Researcher: The target is the ribosomal processing cysteine protease Prp from a Clostridiales bacterium.

Target sequence: MIRIVIWKDTKGNILGFSSEGHAGYEEEGKDIICASISTLFTTAVNALEEQLSWKDFYMVTGNESNFCEVWTPEGITDKERETANVILKTIIRGILDVEESVREEYGSDYLQVTTKTK

Starting minibinder: SERMRIKQEFFDALLDFFDGKISVEELREAEAEALRKMAKLDPEDVLQWAKNLAKAAKYSAEAREVPEEKFRELEEALEEFLEEAEELAEELAA

Here is the predicted structure of the unmutated complex.
Amino acid sequence: MIRIVIWKDTKGNILGFSSEGHAGYEEEGKDIICASISTLFTTAVNALEEQLSWKDFYMVTGNESNFCEVWTPEGITDKERETANVILKTIIRGILDVEESVREEYGSDYLQVTTKTK
Amino acid sequence: SERMRIKQEFFDALLDFFDGKISVEELREAEAEALRKMAKLDPEDVLQWAKNLAKAAKYSAEAREVPEEKFRELEEALEEFLEEAEELAEELAA
Repeated sequence: MIRIVIWKDTKGNILGFSSEGHAGYEEEGKDIICASISTLFTTAVNALEEQLSWKDFYMVTGNESNFCEVWTPEGITDKERETANVILKTIIRGILDVEESVREEYGSDYLQVTTKTK
Repeated sequence: SERMRIKQEFFDALLDFFDGKISVEELREAEAEALRKMAKLDPEDVLQWAKNLAKAAKYSAEAREVPEEKFRELEEALEEFLEEAEELAEELAA
């Protein structure tokens, strides 16, 4: 199972998200779920780097946990936060669409998305 | 890149700590090693790098819903980590 956690603040700003696990790399046809989430994560990272020139705002492990996360740095301006919100909300829309498609075709055992407020 | 490798090595230790494979003292050792390597690689950025890494570690612990005792141990270890990073940043500015 891939578990995704989205972090928001009480104002609705997107603070970041994390992804961990595998959708079932041992099952034929499930690799597209992992590929879809990986592409969305990579797109989020690349967009944030290009638009905001941030460093050290993401993590990818090289081990079997398949862990990655993205978070907004400390001390960003309101303008930077506004730009990050647009990018991250767009990526989150994609993540939620993938979750719904996976749920419809394969059920709830492969991808789950949870939102937490800080 | 070497920045990413340093971060990955620390994060592998962090995940082992969450899983109970290493103690908080072993995590502290990994923190000190990461700071030592980062200070060699990019001494002017070590403090900001450490702040970002501590934030990532806390988010990871919360996402995994680690037991409160482990979360508290992590917070103490990260406070020490940041204090060491601040000391390194002050030494480099002197």

Modeller: All structures and binding effects here are computed predictions, not measurements.

Researcher: In the computational model, does A56G tighten or loosen the complex?

Modeller: It tightens the modelled complex greatly and becomes the baseline. The starting binder has no reliable placement, whereas with Gly56, helix 3 settles against the target, the glycine just grazing target Glu69 and Trp71. Probably even a methyl group hinders so close an approach.

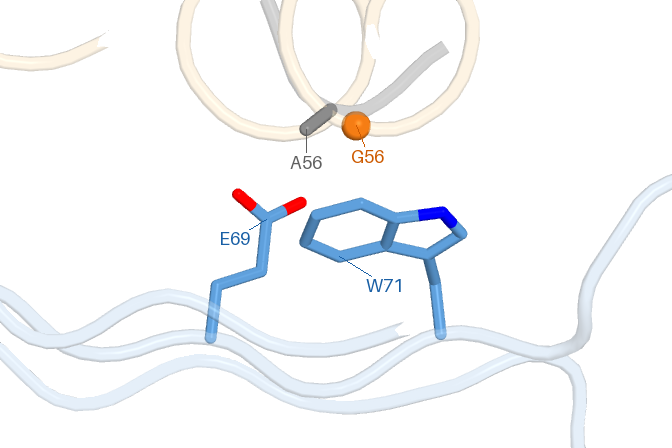
A56G beside target Glu69 and Trp71, with the old side chain gray, the new one orange and target residues blue. These views use one predicted model apiece and draw its polar contacts as dashes; the text follows the consensus of the predictions, so the two can differ.

Researcher: If L15R+R64Y were built, would it beat the baseline?

Modeller: Probably not; it is predicted to fall far short. In helix 1, Leu15 rests on target Thr61 and Phe67, while arginine only hydrogen-bonds to Thr61. In helix 3, Tyr64 gives up arginine's salt bridge with target Glu20 and its packing against Phe67. Either loss could be responsible.

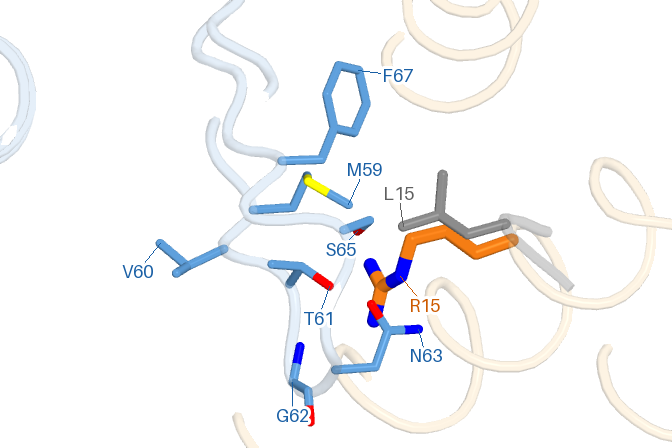
L15R near target Thr61 and Phe67.

Researcher: Does K7Y+R64Q enhance binding?

Modeller: No, predicted binding is about the same, so the baseline stays. In helix 1, Tyr7 trades lysine's hydrogen bond to the target's Tyr58 backbone for one to the Asp56 backbone, and lies against Asp56, Met59 and Trp71. Gln64 reduces the salt bridge with target Glu20 to a hydrogen bond. Gains and losses may cancel.

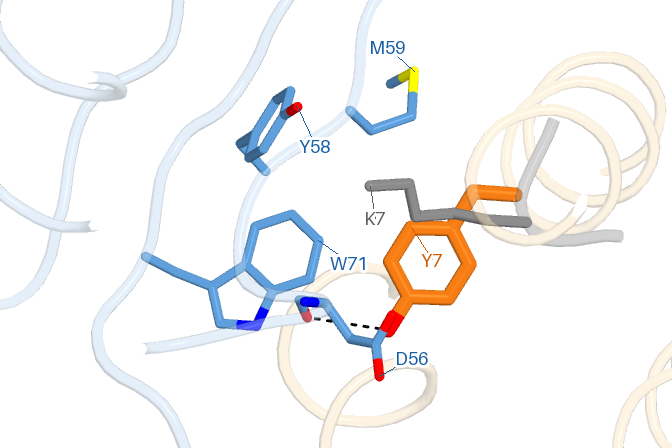
K7Y among target Asp56, Tyr58, Met59 and Trp71.

Researcher: How would you characterise the impact of W49F on the bound state?

Modeller: The modelled bound state is destabilised. Either ring at this helix 3 position leans on target Asp56, while binder Arg64 slips off target Phe67. These contacts offer no clear explanation.

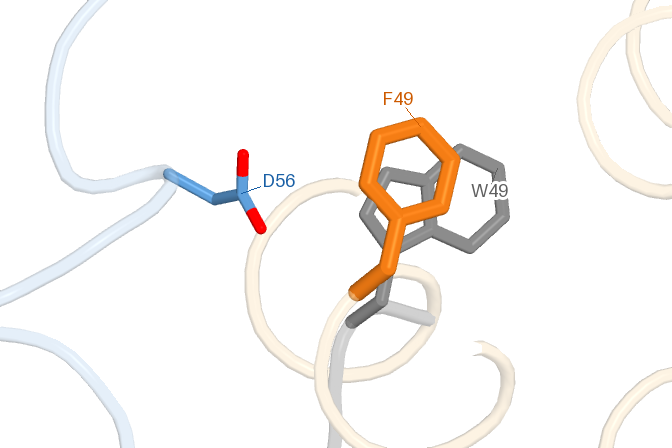
W49F beside target Asp56.

Researcher: Does F11L tighten or loosen the complex?

Modeller: Neither; the modelled complex is about as tight, and Phe11 stays. On helix 1, its ring covers target Met59 and Trp71. Leucine keeps Met59 and exchanges Trp71 for Val60, Thr61 and Phe67. That new packing may offset contacts lost along helix 3.

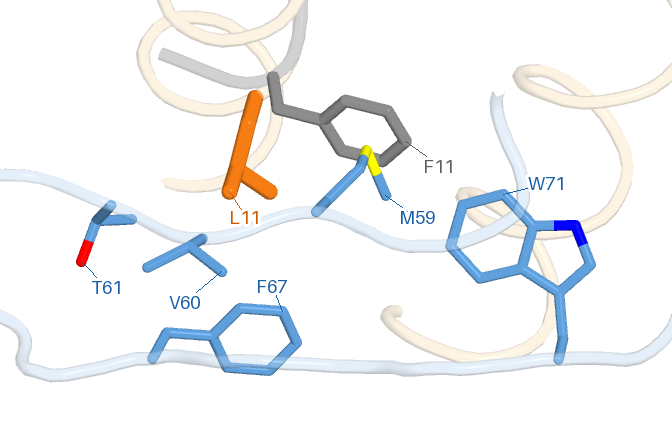
F11L among target Met59, Val60, Thr61, Phe67 and Trp71.

Researcher: Would a W49K+S60L variant outdo the baseline?

Modeller: Probably not; it is predicted to be far worse, with no dependable docking. In the baseline, Trp49 meets target Asp56, and Ser60, also in helix 3, nestles against target Phe67 and hydrogen-bonds to Glu69. Leucine is bulkier and lacks the hydroxyl, but the two mutations' effects cannot be separated.

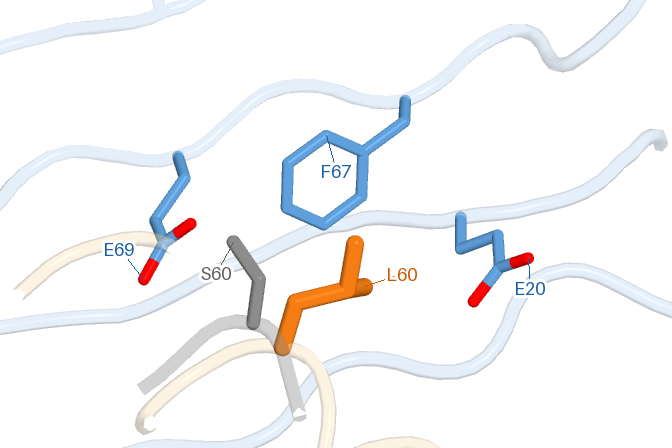
S60L near target Glu20, Phe67 and Glu69.

Researcher: Does S60I+R64E improve binding?

Modeller: No, it sharply reduces predicted binding, again leaving the placement uncertain. Ile60 removes the hydroxyl that bonds to target Glu69, and Glu64 puts a negative charge where arginine pairs with target Glu20. Both plausibly suit this acidic patch poorly.

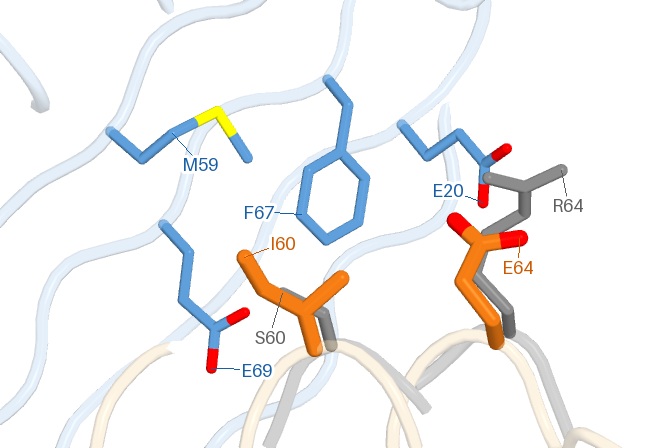
S60I+R64E near target Glu20, Phe67 and Glu69.

Researcher: What does F11I do to the bound state?

Modeller: It is predicted to destabilise it. Ile11 retains target Met59 but loses Trp71 without gaining leucine's alternative partners, perhaps because it branches closer to the backbone. Binder Asn52 and Lys55 also lose hydrogen bonds to target Glu74 and Thr72, respectively.

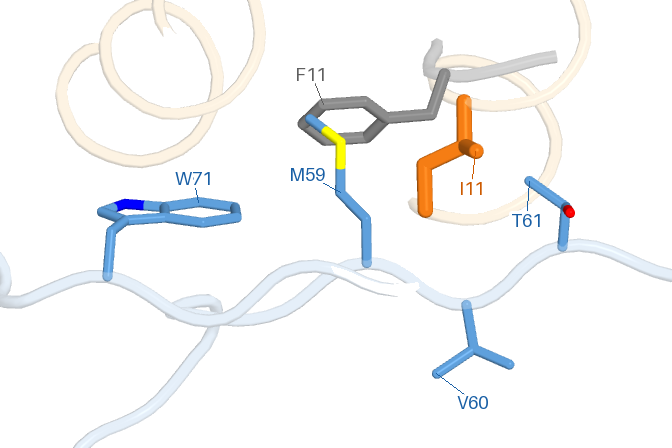
F11I near target Met59 and Trp71.

Researcher: Is the complex tighter or looser with R3E+F11M?

Modeller: Much looser, in the model. Binder Arg3, on helix 1, forms a salt bridge with target Asp56, whereas glutamate sets like charges together. Met11 leaves target Trp71 for Thr61 and Phe67, keeping Met59. Leucine tolerates a similar move, so I suspect the charge reversal, though it isn't isolated.

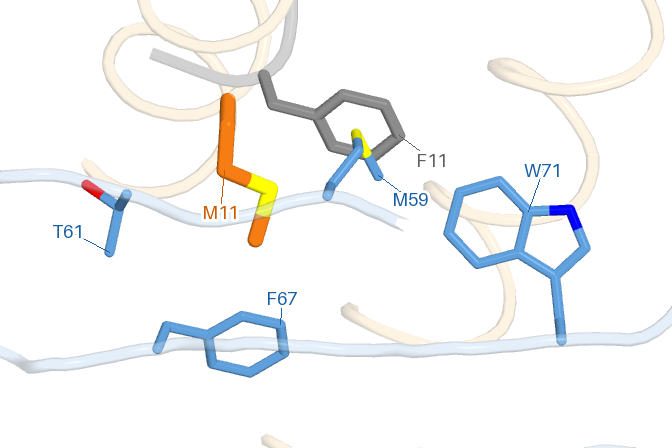
F11M among target Met59, Thr61, Phe67 and Trp71.

Researcher: Assuming E65R were built, would it beat the baseline?

Modeller: Probably not; it is expected to fall short. The binder's loop residue Glu65 forms a salt bridge with target Lys116. Arginine breaks that pair and approaches the target's own Arg3, probably replacing attraction with repulsion.

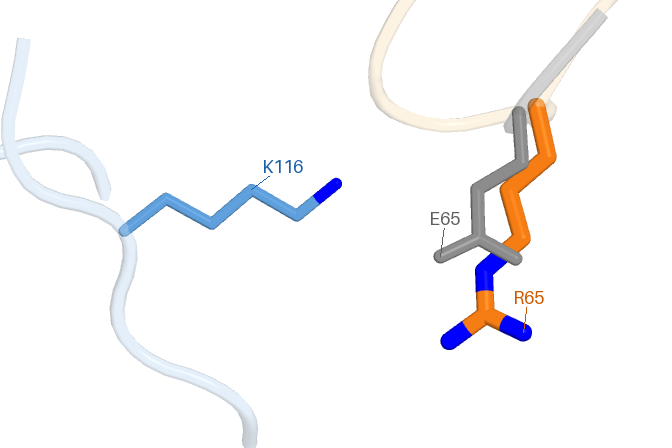
E65R beside target Lys116.

Researcher: Does K55R enhance binding?

Modeller: No, it reduces predicted binding. Binder Lys55, in helix 3, lies against target Trp71, hydrogen-bonds to Thr72 and pairs with Glu74. Arginine keeps all of these and also reaches Pro73, so the contacts don't explain the decline.

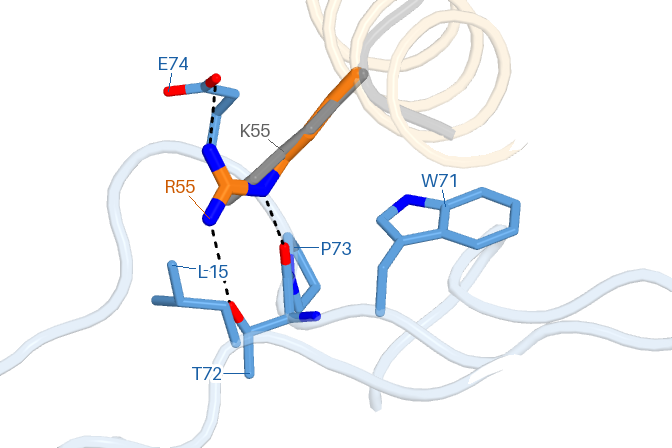
K55R beside target Trp71, Thr72, Pro73 and Glu74.

Researcher: How does K7N affect the bound state?

Modeller: The modelled bound state is stabilised, and this becomes the baseline. Asn7 hydrogen-bonds to target Asp56, replacing lysine's bond to the Tyr58 backbone. A short, neutral polar group may fit better here, even though binder Met4 and Arg64 lose their packing against target Tyr58 and Phe67.

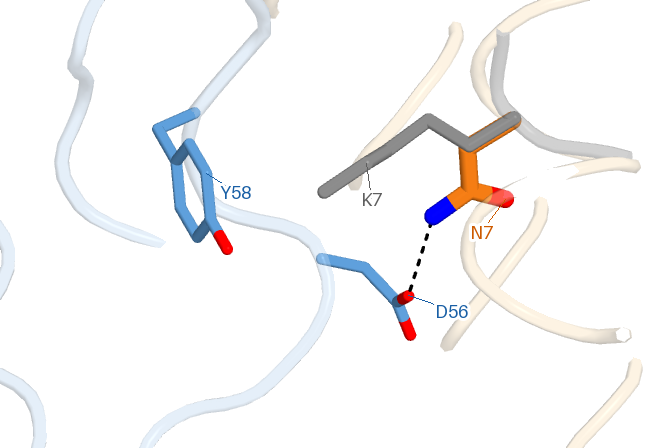
K7N near target Asp56 and Tyr58.

Researcher: Does R3K+Q8L tighten or loosen that complex?

Modeller: It loosens the modelled complex greatly. Lys3 preserves the salt bridge with target Asp56. On helix 1, Gln8 only skims target Val60, Thr61 and Gly62, while leucine settles on Thr61. Nothing in those contacts accounts for so large a drop.

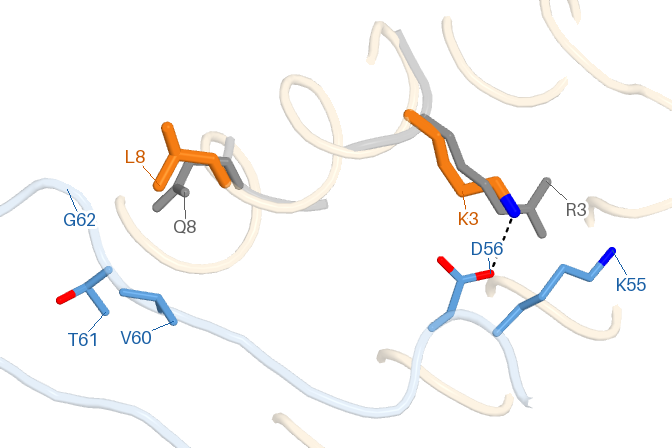
R3K+Q8L near target Lys55, Asp56, Val60, Thr61 and Gly62.

Researcher: Would L15F+E62I bind better than the baseline?

Modeller: Probably not; they are predicted to be about even, so neither mutation is kept. Phe15 adds target Met59 to leucine's partners, Thr61 and Phe67. In helix 3, Ile62 forfeits glutamate's packing against target Trp7, backbone hydrogen bond to Lys116 and salt bridge with Lys118. Extra nonpolar contact may balance those losses.

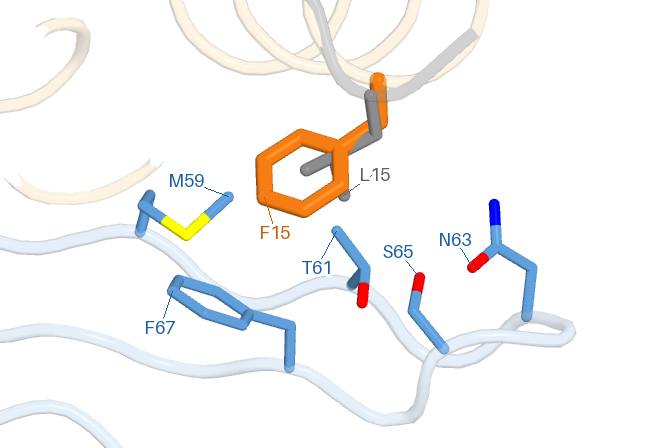
L15F near target Met59, Thr61 and Phe67.

Researcher: Does N7R+G56A strengthen binding?

Modeller: No, predicted binding falls steeply. Arg7 lies along target Asp56 and Met59 without asparagine's hydrogen bond. Ala56 meets target Met59, and binder Phe11 loses target Trp71. The restored methyl may disturb the fit, consistent with the first step, although Arg7 could contribute.

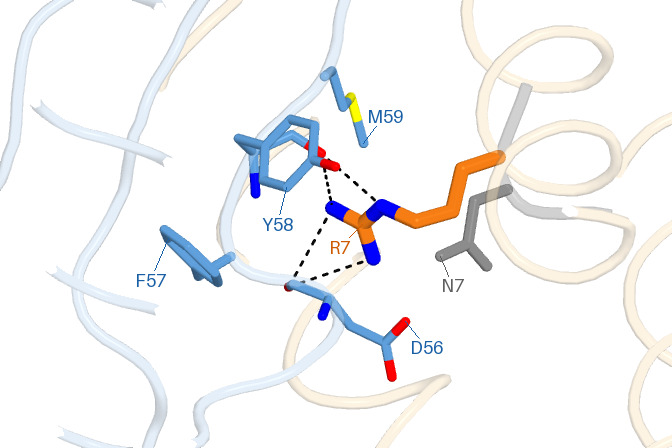
N7R near target Asp56, Phe57, Tyr58 and Met59.

Researcher: What is the impact of G56I on the bound state?

Modeller: It is strongly destabilised in the model. Unlike glycine, Ile56 presses against target Phe57, Tyr58 and Trp71, but binder Phe11, Asn52 and Lys55 all lose interactions with that tryptophan. The added bulk seems to wedge its neighbours away.

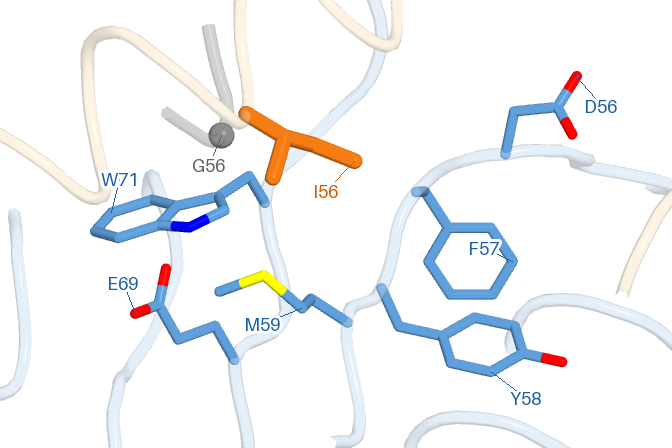
G56I among target Phe57, Tyr58, Glu69 and Trp71.

Researcher: Does R3L+K55R make the complex tighter or looser?

Modeller: Far looser, by prediction, with no trustworthy bound arrangement. Leu3 cannot keep arginine's salt bridge with target Asp56, and K55R is unfavourable alone on the earlier baseline. The two may compound each other.

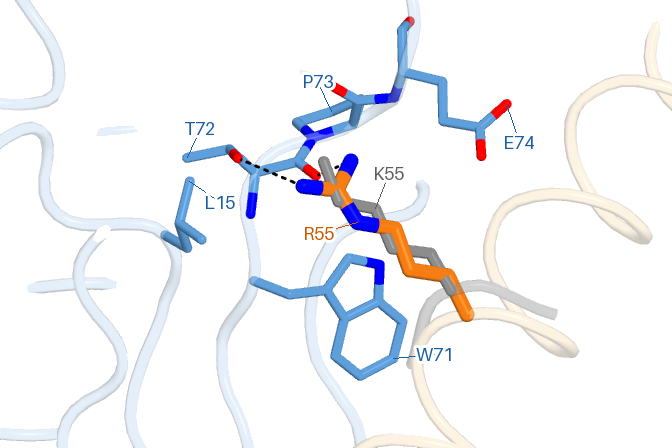
K55R near target Trp71, Thr72, Pro73 and Glu74.

Researcher: If W49F+E62D were built, would it beat the baseline?

Modeller: Most likely, yes; predicted binding improves, and both mutations carry forward. Phe49 still rests on target Asp56. Asp62 keeps the salt bridge with target Lys118, adds one with Lys116 and hydrogen-bonds to Trp7. Binder Asn7 switches from target Asp56 to the Tyr58 backbone. Since W49F alone hurts the earlier baseline, the shorter acid may be what helps, but no step tests it separately.

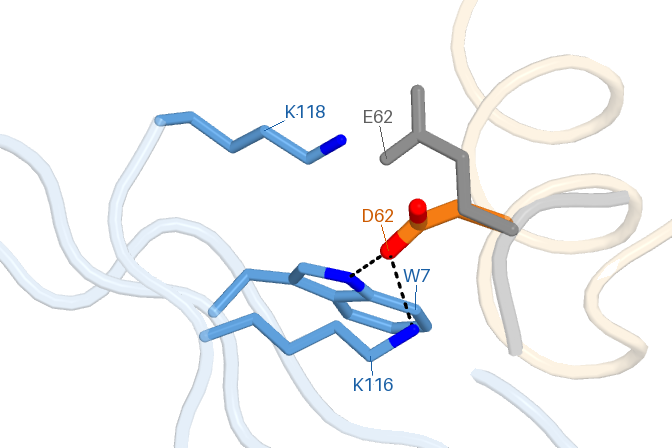
E62D beside target Trp7, Lys116 and Lys118.

Researcher: Does A63I enhance binding?

Modeller: No, it greatly reduces predicted binding. Both residues at this helix 3 position touch target Trp7 and Phe67, but with isoleucine, binder Ser60 loses its backbone hydrogen bond to target Glu69, and binder Asp62 its bond to Trp7. Crowding is the likely cause.

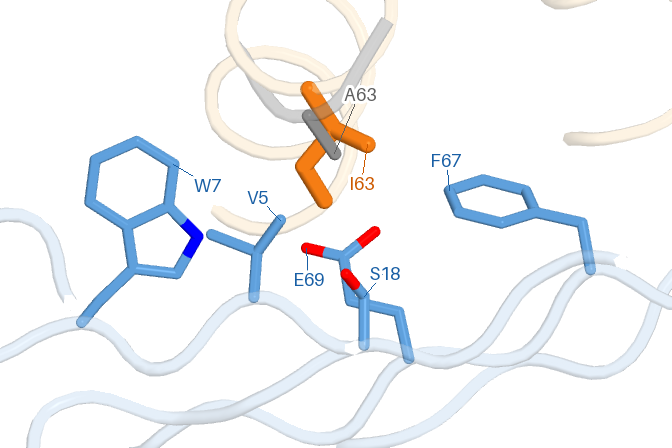
A63I among target Val5, Trp7, Phe67 and Glu69.

Researcher: Which design is best overall?

Modeller: The one carrying K7N+W49F+A56G+E62D, which has a confidently modelled interface and is predicted to bind far better than the start.

Final sequence: SERMRINQEFFDALLDFFDGKISVEELREAEAEALRKMAKLDPEDVLQFAKNLAKGAKYSADAREVPEEKFRELEEALEEFLEEAEELAEELAA

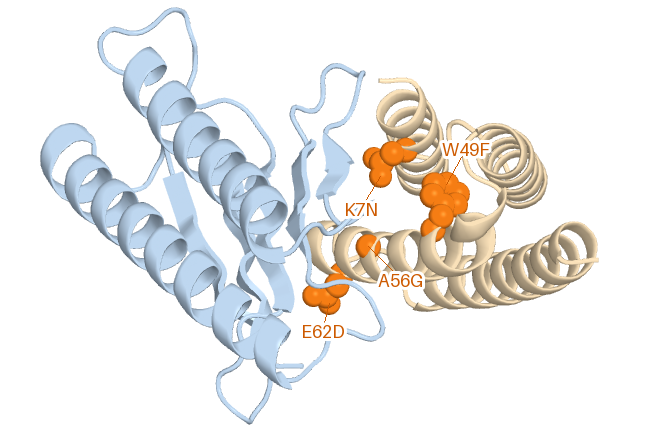
The final complex, with the target pale blue, the binder pale orange and side chains that differ from the start as orange spheres.

Researcher: What does this target want from a binder?

Modeller: The predictions favour a helix lying close against the target's strands, with small residues facing them: glycine at binder position 56, alanine at 63, and serine at 60 bonding to target Glu69. Alongside, binder Phe11 and Leu15 cover target Met59, Trp71 and Phe67. Leucine is tolerated at 11, whereas isoleucine fares worse.

Around that core, they favour matched polar partners. Binder Arg3 pairs with target Asp56, binder Lys55 with target Glu74, and binder Arg64 with target Glu20. The binder's Asp62 and Glu65 meet the basic patch of target Lys116 and Lys118, and the short amide of asparagine suits binder position 7.

They disfavour bulk at binder positions 56 and 63, probably also 60, and charge reversals at the salt bridges. Even a conservative swap such as K55R can lower predicted affinity while preserving its contacts.